# Nanobody mutations against Lsr2

The target is the Lsr2 protein from Micromonosporaceae.

Target sequence: MDSIDDILGDIPLPPYVTAEDVTFAIKAILVHAAEQWPDGPRCRNDRAPHPCRLHRWGRRILDQRGLTERQIHAMIAEQEAPRP

Starting nanobody sequence: QVQLVESGGGLVQAGGSLRLSCAASGRSYRIVPAGWFRRAPGKEREFVAVINWFDGKTFYTDSVKGRFTISRDHAKNTVSLQMNSLRPEDTAVYYCAAEAIVLTADSVSTIVYWGQGTRVTVSA

Predicted structure:
Amino acid sequence: MDSIDDILGDIPLPPYVTAEDVTFAIKAILVHAAEQWPDGPRCRNDRAPHPCRLHRWGRRILDQRGLTERQIHAMIAEQEAPRP
Amino acid sequence: QVQLVESGGGLVQAGGSLRLSCAASGRSYRIVPAGWFRRAPGKEREFVAVINWFDGKTFYTDSVKGRFTISRDHAKNTVSLQMNSLRPEDTAVYYCAAEAIVLTADSVSTIVYWGQGTRVTVSA
């Protein structure tokens, strides 16, 4: 084992999730979203099998904050919404 | 940017002890794990120990279990490695490492920061 990533697997979560954590978690989910490839979905940013380490971190942060899938989808749509 | 500064290396006889310390400073979104790696002459850098910053869970490479103890100090923002029962094969440059989640050019990524290293020499 030659890297800290190899040893850690998932990024550890803080005991309390802040609003800043949520902001970065949403960005991580969007930046590291799935992209379809012949061998299955991959992270669009790092080409690792989806979900990648940062996408999983983002989802776990939001889960620890207690956000539902519906709330998460709404927050993502809000960030991506075109201006009226 | 995060800066890591190691201290505590030196020369010690086999069976002796050393305590390495690593202080972190500077800006980052979140540093979550920290640990120690080492590189012996002519070898690739290898994992020694890592600690989860939040819950204190530790992981060690097999060759150091029972001899080395990693710990953290939240107040000083430091990570330490207590090295007991040292052997000549522990001779290496020891590097402090920390993983951080950072913003880079409108992206979210992880970066591993490395210290410059501190030399540990264990004589027979």

All the structures and effects described here are computed predictions, not experimental measurements.

## R30I

We begin in CDR1, where isoleucine replaces Arg30, a residue that lies against the target's Pro14 and forms a salt bridge with its Asp21. The predicted loss is large, so the starting sequence remains our working design. The mutant cannot be placed reliably on the target, plausibly because isoleucine offers that aspartate no positive charge.

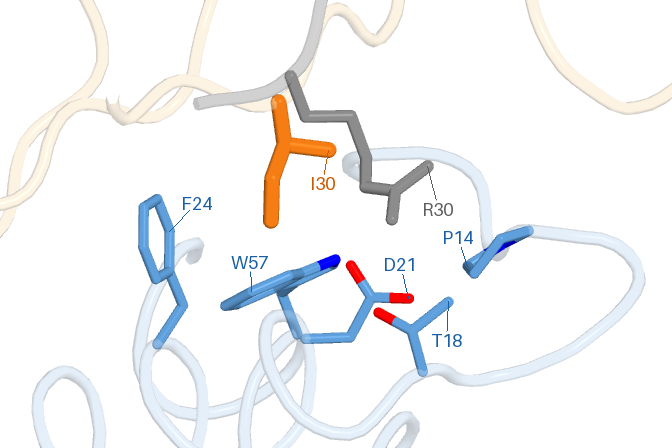
R30I near target Pro14 and Asp21, with the old side chain gray, the new one orange and target residues blue. Dashes in these pictures mark polar contacts in a single prediction; the text goes by what most predictions agree on, which may be fewer bonds.

## S28T/F54Y

Next we change Ser28 in CDR1, which has no lasting contact, and Phe54 in CDR2, which rests on the target's Leu13, Pro14 and Pro15. We get a predicted gain, and both mutations enter the working design. Thr28 stays uninvolved and Tyr54 touches the same loop residues, so the contacts leave the gain unexplained.

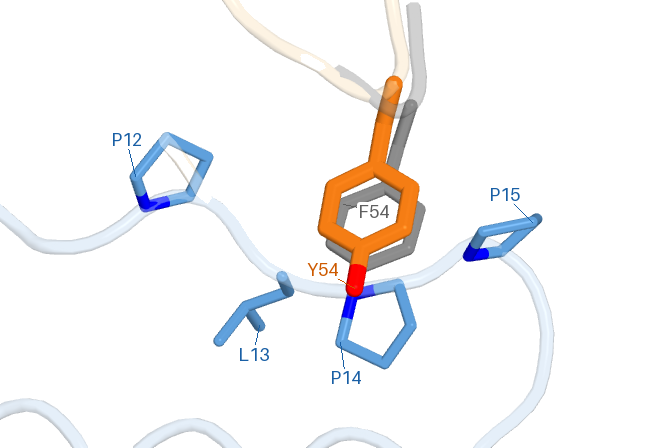
F54Y beside target Leu13, Pro14 and Pro15.

## V32I

Val32 in CDR1 touches the target's Pro12, and isoleucine lengthens it by a carbon. The prediction hardly moves, so valine stays. Ile32 also reaches target Ile11, apparently to little benefit.

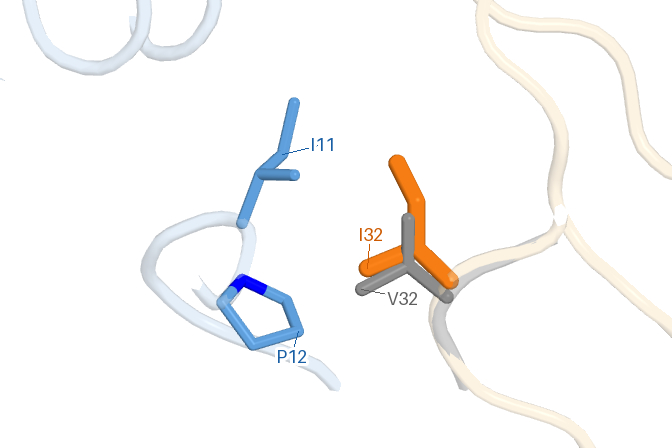
V32I with target Ile11 and Pro12.

## Y29N/F59L

Tyr29 in CDR1 lies against the target's Glu20, Asp21, Phe24 and Trp57, hydrogen bonding to the aspartate, while Phe59 in CDR2 covers target Ile7 and Leu8. Replacing both rings brings a predicted loss, and we keep neither mutation. Asn29 finds no stable partner, Leu59 only grazes target Ile7, and the binder's Arg30 shifts from target Pro14 to Phe24. Lost aromatic packing is a likely cause, though this mutant cannot separate the positions.

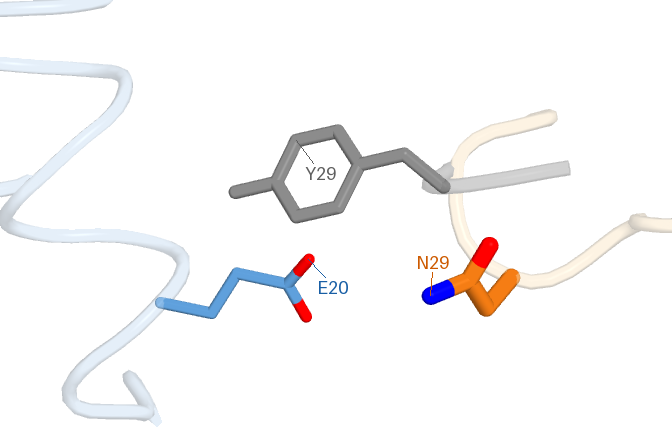
Y29N near target Glu20, with the old binder laid onto the new pose.

## V32I/E99D

Now V32I, beside target Pro12, returns with a mutation in CDR3. There, Glu99 touches the target's Ile4, sits near its like-charged Asp5 and forms a salt bridge with its Arg53. Neither gain nor loss is predicted, and the working design stands. Ile32 still meets the proline, while Asp99 keeps only the salt bridge. Relief from repulsion may be offset by lost packing.

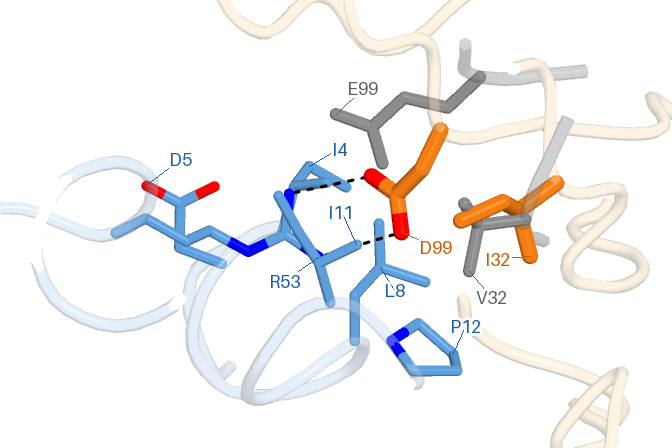
V32I/E99D with target Ile4, Asp5, Pro12 and Arg53.

## E99D

What about shortening Glu99 alone, between the target's Ile4, Asp5 and Arg53? This is a predicted loss, so glutamate stays. Asp99 holds the salt bridge and touches target Leu8 instead of Ile4. The longer side chain may fit better, but the contacts do not explain why adding V32I masks the cost.

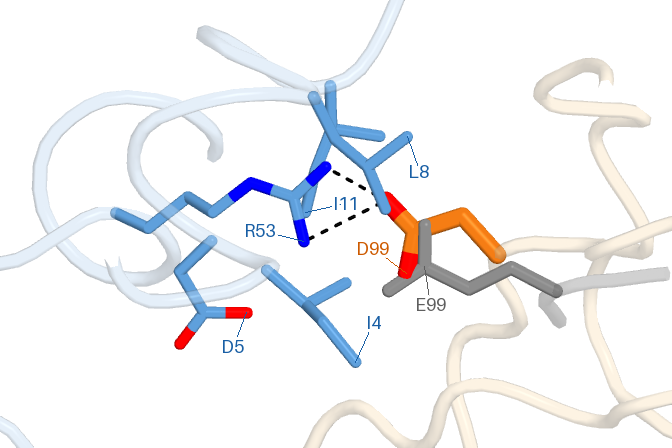
E99D among target Ile4, Asp5, Leu8 and Arg53.

## Y54T

Back in CDR2, Tyr54 lies along the target's Leu13, Pro14 and Pro15, and threonine takes its place. The result is a predicted gain, which we carry forward. Thr54 touches target Pro12 and Leu13 and hydrogen bonds to the Leu13 backbone. The binder's Asn52 now bonds to the backbone of target Asp10, and its Trp53 meets target Pro12, although its Val32 and Pro33 lose contacts. A small polar side chain probably lets CDR2 settle against the loop's exposed backbone.

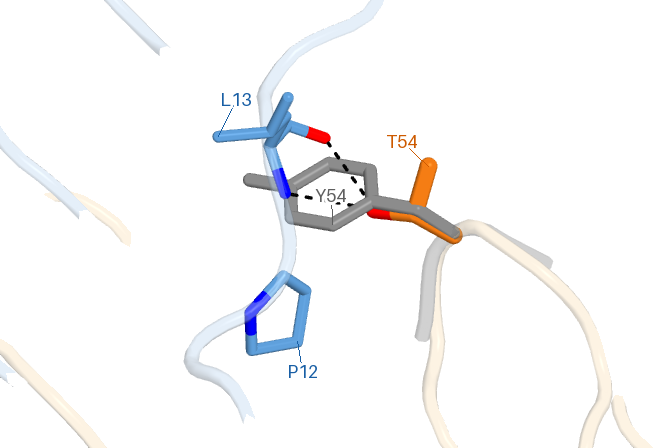
Y54T beside target Pro12 and Leu13, with the old binder laid onto the new pose.

## Y29F

Tyr29 leans on the target's Asp21, Phe24 and Trp57, and phenylalanine removes the hydroxyl that bonds to the aspartate. The prediction is essentially level, and we retain tyrosine. Phe29 preserves the packing and also touches target Glu20, suggesting that the ring matters more than the hydrogen bond.

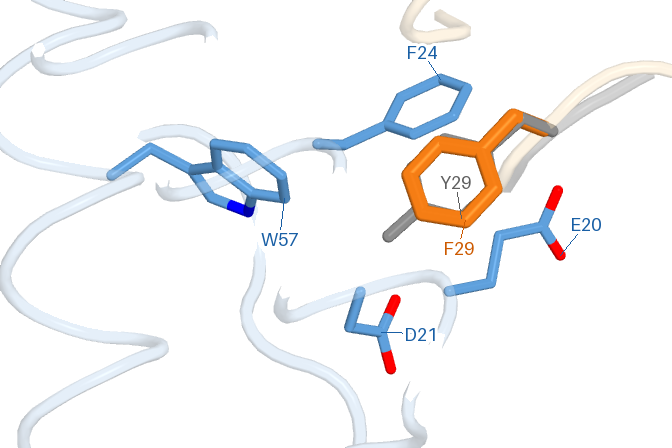
Y29F with target Glu20, Asp21, Phe24 and Trp57.

## L103M/V108W

In CDR3, Leu103 contacts the target's Phe24 and Lys27, while Val108 contacts its Lys27 and Ala28 and makes a backbone hydrogen bond with its His32. Mutating both produces a large predicted loss, so we set the pair aside. Trp108 keeps the backbone bond but moves from target Ala28 onto Phe24, and Met103 has no persistent contact. The bulky ring may displace its neighbor, though either mutation could be responsible.

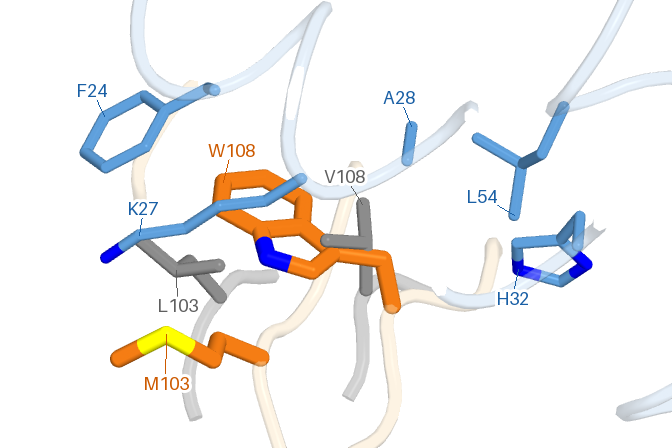
L103M/V108W against target Phe24, Lys27, Ala28 and His32.

## S109T

Ser109 in CDR3 just brushes the target's Leu54, and threonine adds a methyl group. We see no real predicted change and keep serine. Thr109 makes the same glancing contact, so the methyl probably has little to press against.

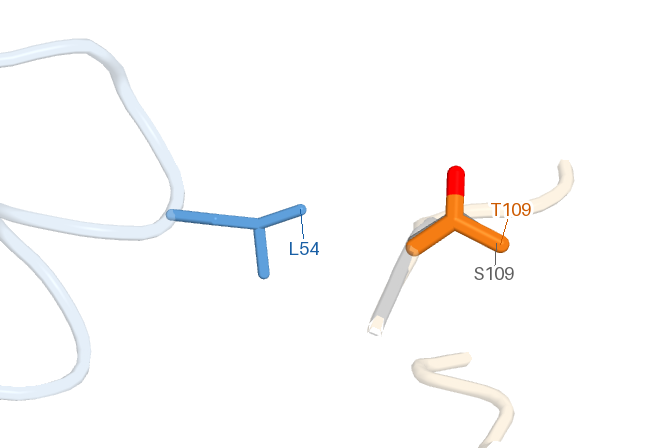
S109T beside target Leu54.

## F59N

In the current working design, Phe59 only skims the target's Ile7. Exchanging it for asparagine leaves the prediction about where it was, and we do not adopt it. Asn59 falls out of contact, while the binder's Thr104 picks up a backbone hydrogen bond with target Lys27. The ring seems dispensable here, which tentatively points to Y29N as the cause of the loss with Y29N/F59L.

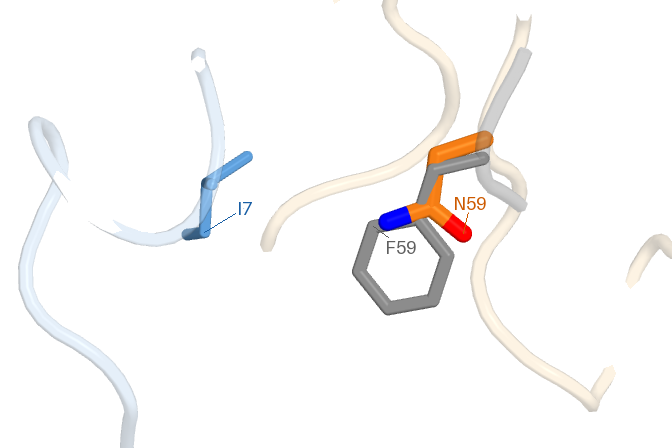
F59N near target Ile7.

## Y29F/T110S

We revisit Tyr29, on the target's Asp21, Phe24 and Trp57, together with Thr110 in CDR3, which touches target Leu54. A predicted loss follows, leaving the working design as it is. Phe29 packs as it does in the single mutant, while Ser110 gives up the leucine for a hydrogen bond to target Arg53. Since Y29F alone is neutral, the likely cost is threonine's missing methyl group.

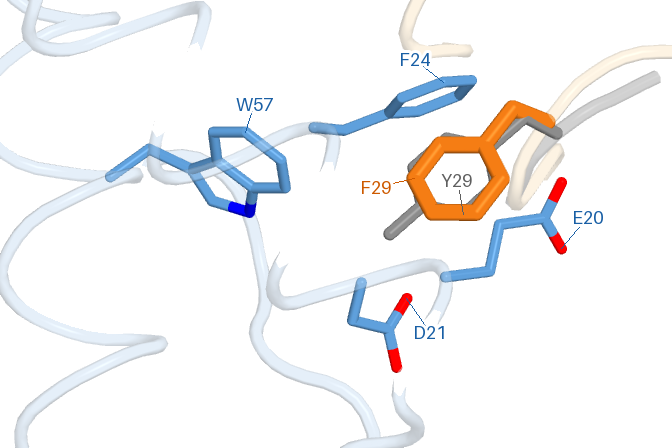
Y29F, from Y29F/T110S, with target Asp21, Phe24 and Trp57.

## R30F/A34I

This CDR1 mutant changes Arg30, the partner of target Pro14 and Asp21, and Ala34, which scarcely reaches target Leu8. It suffers a large predicted loss and goes no further. No dependable model of the complex emerges. As with R30I, the missing salt bridge is a reasonable suspect, although crowding by Ile34 could contribute.

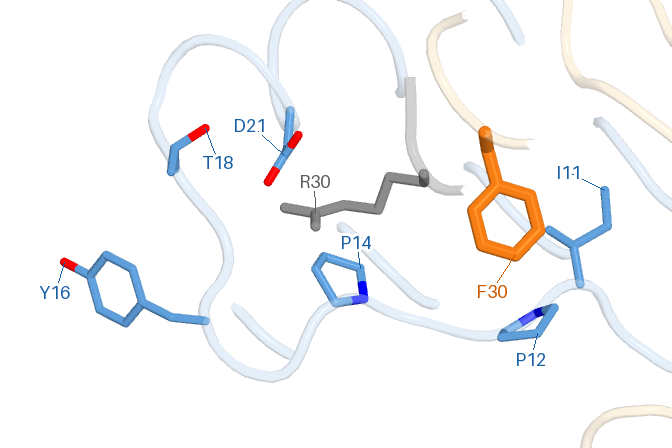
R30F near target Pro14, Tyr16 and Asp21.

## E99Y/I101W

Here aromatic rings enter CDR3. Glu99 currently touches the target's Leu8 and pairs with its Arg53, and Ile101 nestles against its Ile11 and Trp57. The predicted loss is severe, and both original residues stay. With no trustworthy pose to inspect, we can only suspect the lost charge, the added bulk or both.

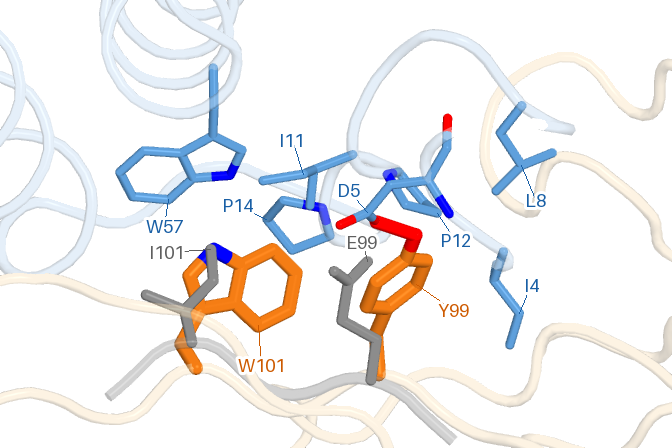
E99Y/I101W with target Leu8, Ile11 and Trp57.

## L103V

Leu103, against the target's Phe24 and Lys27, now shrinks to valine. This yields a predicted gain and becomes the working design. Val103 keeps only the phenylalanine contact, while neighboring Thr104 forms a backbone hydrogen bond with the lysine. A compact side chain may seat CDR3 better on the helix, though that bond also appears with F59N without a gain.

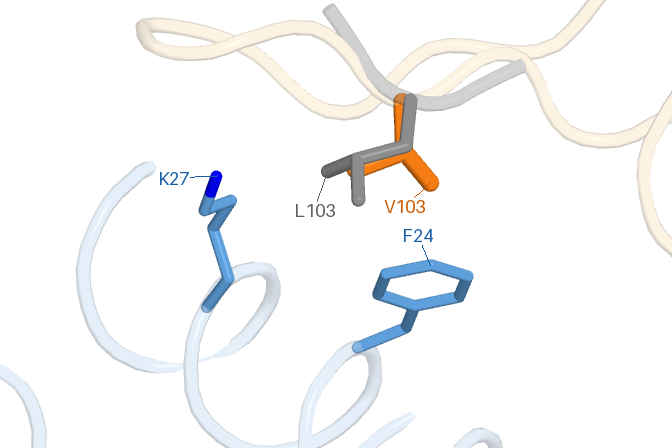
L103V beside target Phe24 and Lys27.

## W53V

Valine next replaces Trp53 in CDR2, which rests on the target's Pro12. We find a large predicted loss and keep tryptophan. Val53 still touches the proline, but the binder's Asn52 loses its hold on target Asp10 and Pro12, and framework Phe37 leaves target Ile7. The large ring may therefore help position the surrounding interface.

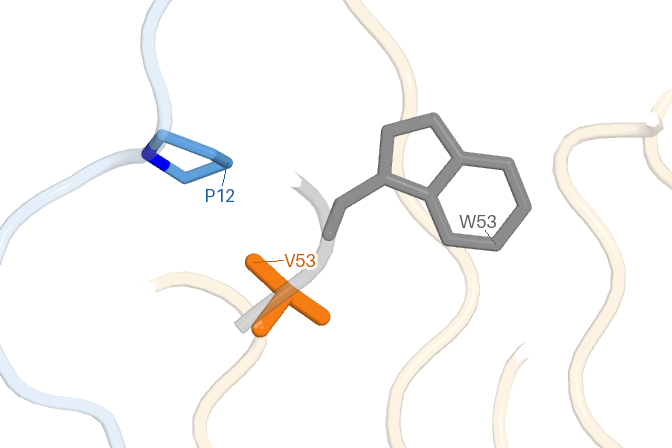
W53V against target Pro12.

## I101L/V103N

Ile101 meets the target's Ile11 and Trp57, and Val103 meets its Phe24. With leucine and asparagine in their places, the prediction is a loss, so neither is retained. Those contacts all survive, and Asn103 even adds a hydrogen bond to target Lys27. Altered branching or a polar amide against the aromatic ring might be costly, but the contacts do not settle it.

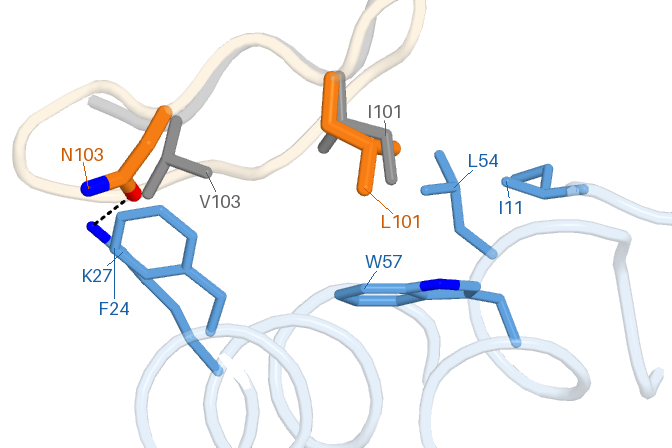
I101L/V103N with target Ile11, Phe24, Lys27 and Trp57.

## N52I/V108L

Asn52 bonds to the backbone of target Asp10 and touches its Pro12, while Val108 sits by the target's Lys27, Ala28 and His32. Changing both gives a large predicted loss, and the working design stands. Leu108 adds contacts with target Phe24 and Leu54, but Ile52 merely grazes target Leu8. The binder also loses Arg30's salt bridge and Thr54's hydrogen bond. Disruption of the polar contacts around CDR2 seems likely, though neither mutation is tested alone.

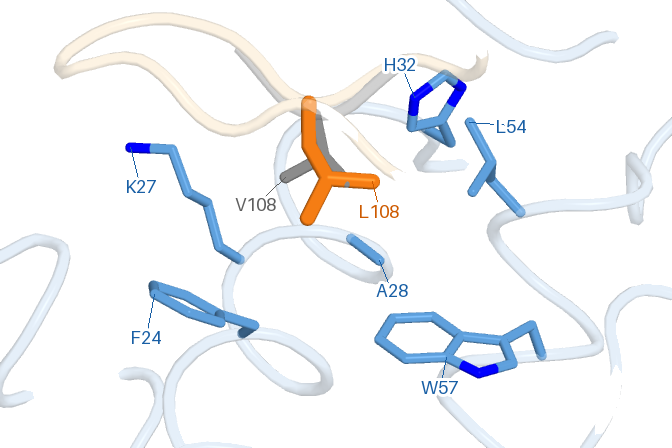
V108L among target Phe24, Lys27, Ala28, His32 and Leu54.

## What the predictions favor

The best design overall carries S28T/F54T/L103V. It shows a large predicted gain over the start, with moderate confidence in its modelled interface.

Final sequence: QVQLVESGGGLVQAGGSLRLSCAASGRTYRIVPAGWFRRAPGKEREFVAVINWTDGKTFYTDSVKGRFTISRDHAKNTVSLQMNSLRPEDTAVYYCAAEAIVVTADSVSTIVYWGQGTRVTVSA

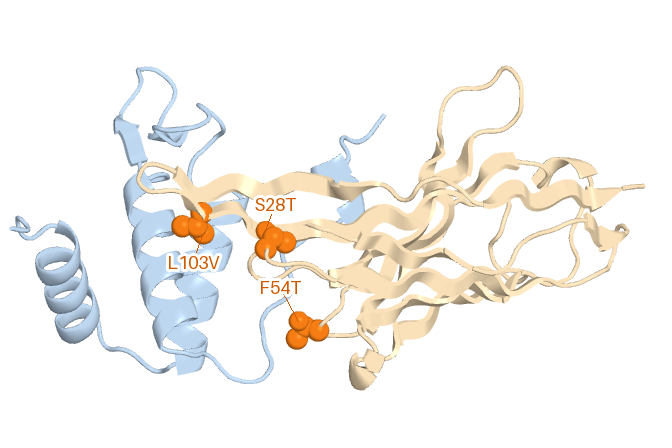
The final complex, with the target pale blue, the binder pale orange and the side chains of S28T/F54T/L103V as orange spheres.

So what does this target want? The predictions favor close hydrophobic packing supported by well-placed charges. In CDR1, that means an aromatic ring at position 29 against target Phe24 and Trp57, and arginine at 30 for target Asp21. In CDR2, they favor Asn52 and Thr54 bonding to the target loop's backbone, with a large Trp53 between them on target Pro12.

In CDR3, they favor glutamate at 99 reaching target Arg53, then compact branched residues: Ile101 on target Ile11 and Trp57, Val103 on its Phe24, Val108 on its Lys27 and Ala28, and Thr110 on its Leu54. Framework aromatics cover target Ile4 and Ile7 but are not varied, while binder positions 32, 59 and 109 tolerate the single mutations tried.

The predictions argue against removing Arg30 or shrinking Trp53, and against combinations that put bulky rings into CDR3 or a hydrophobic residue at 52. They also caution that an extra contact or hydrogen bond need not make a better design.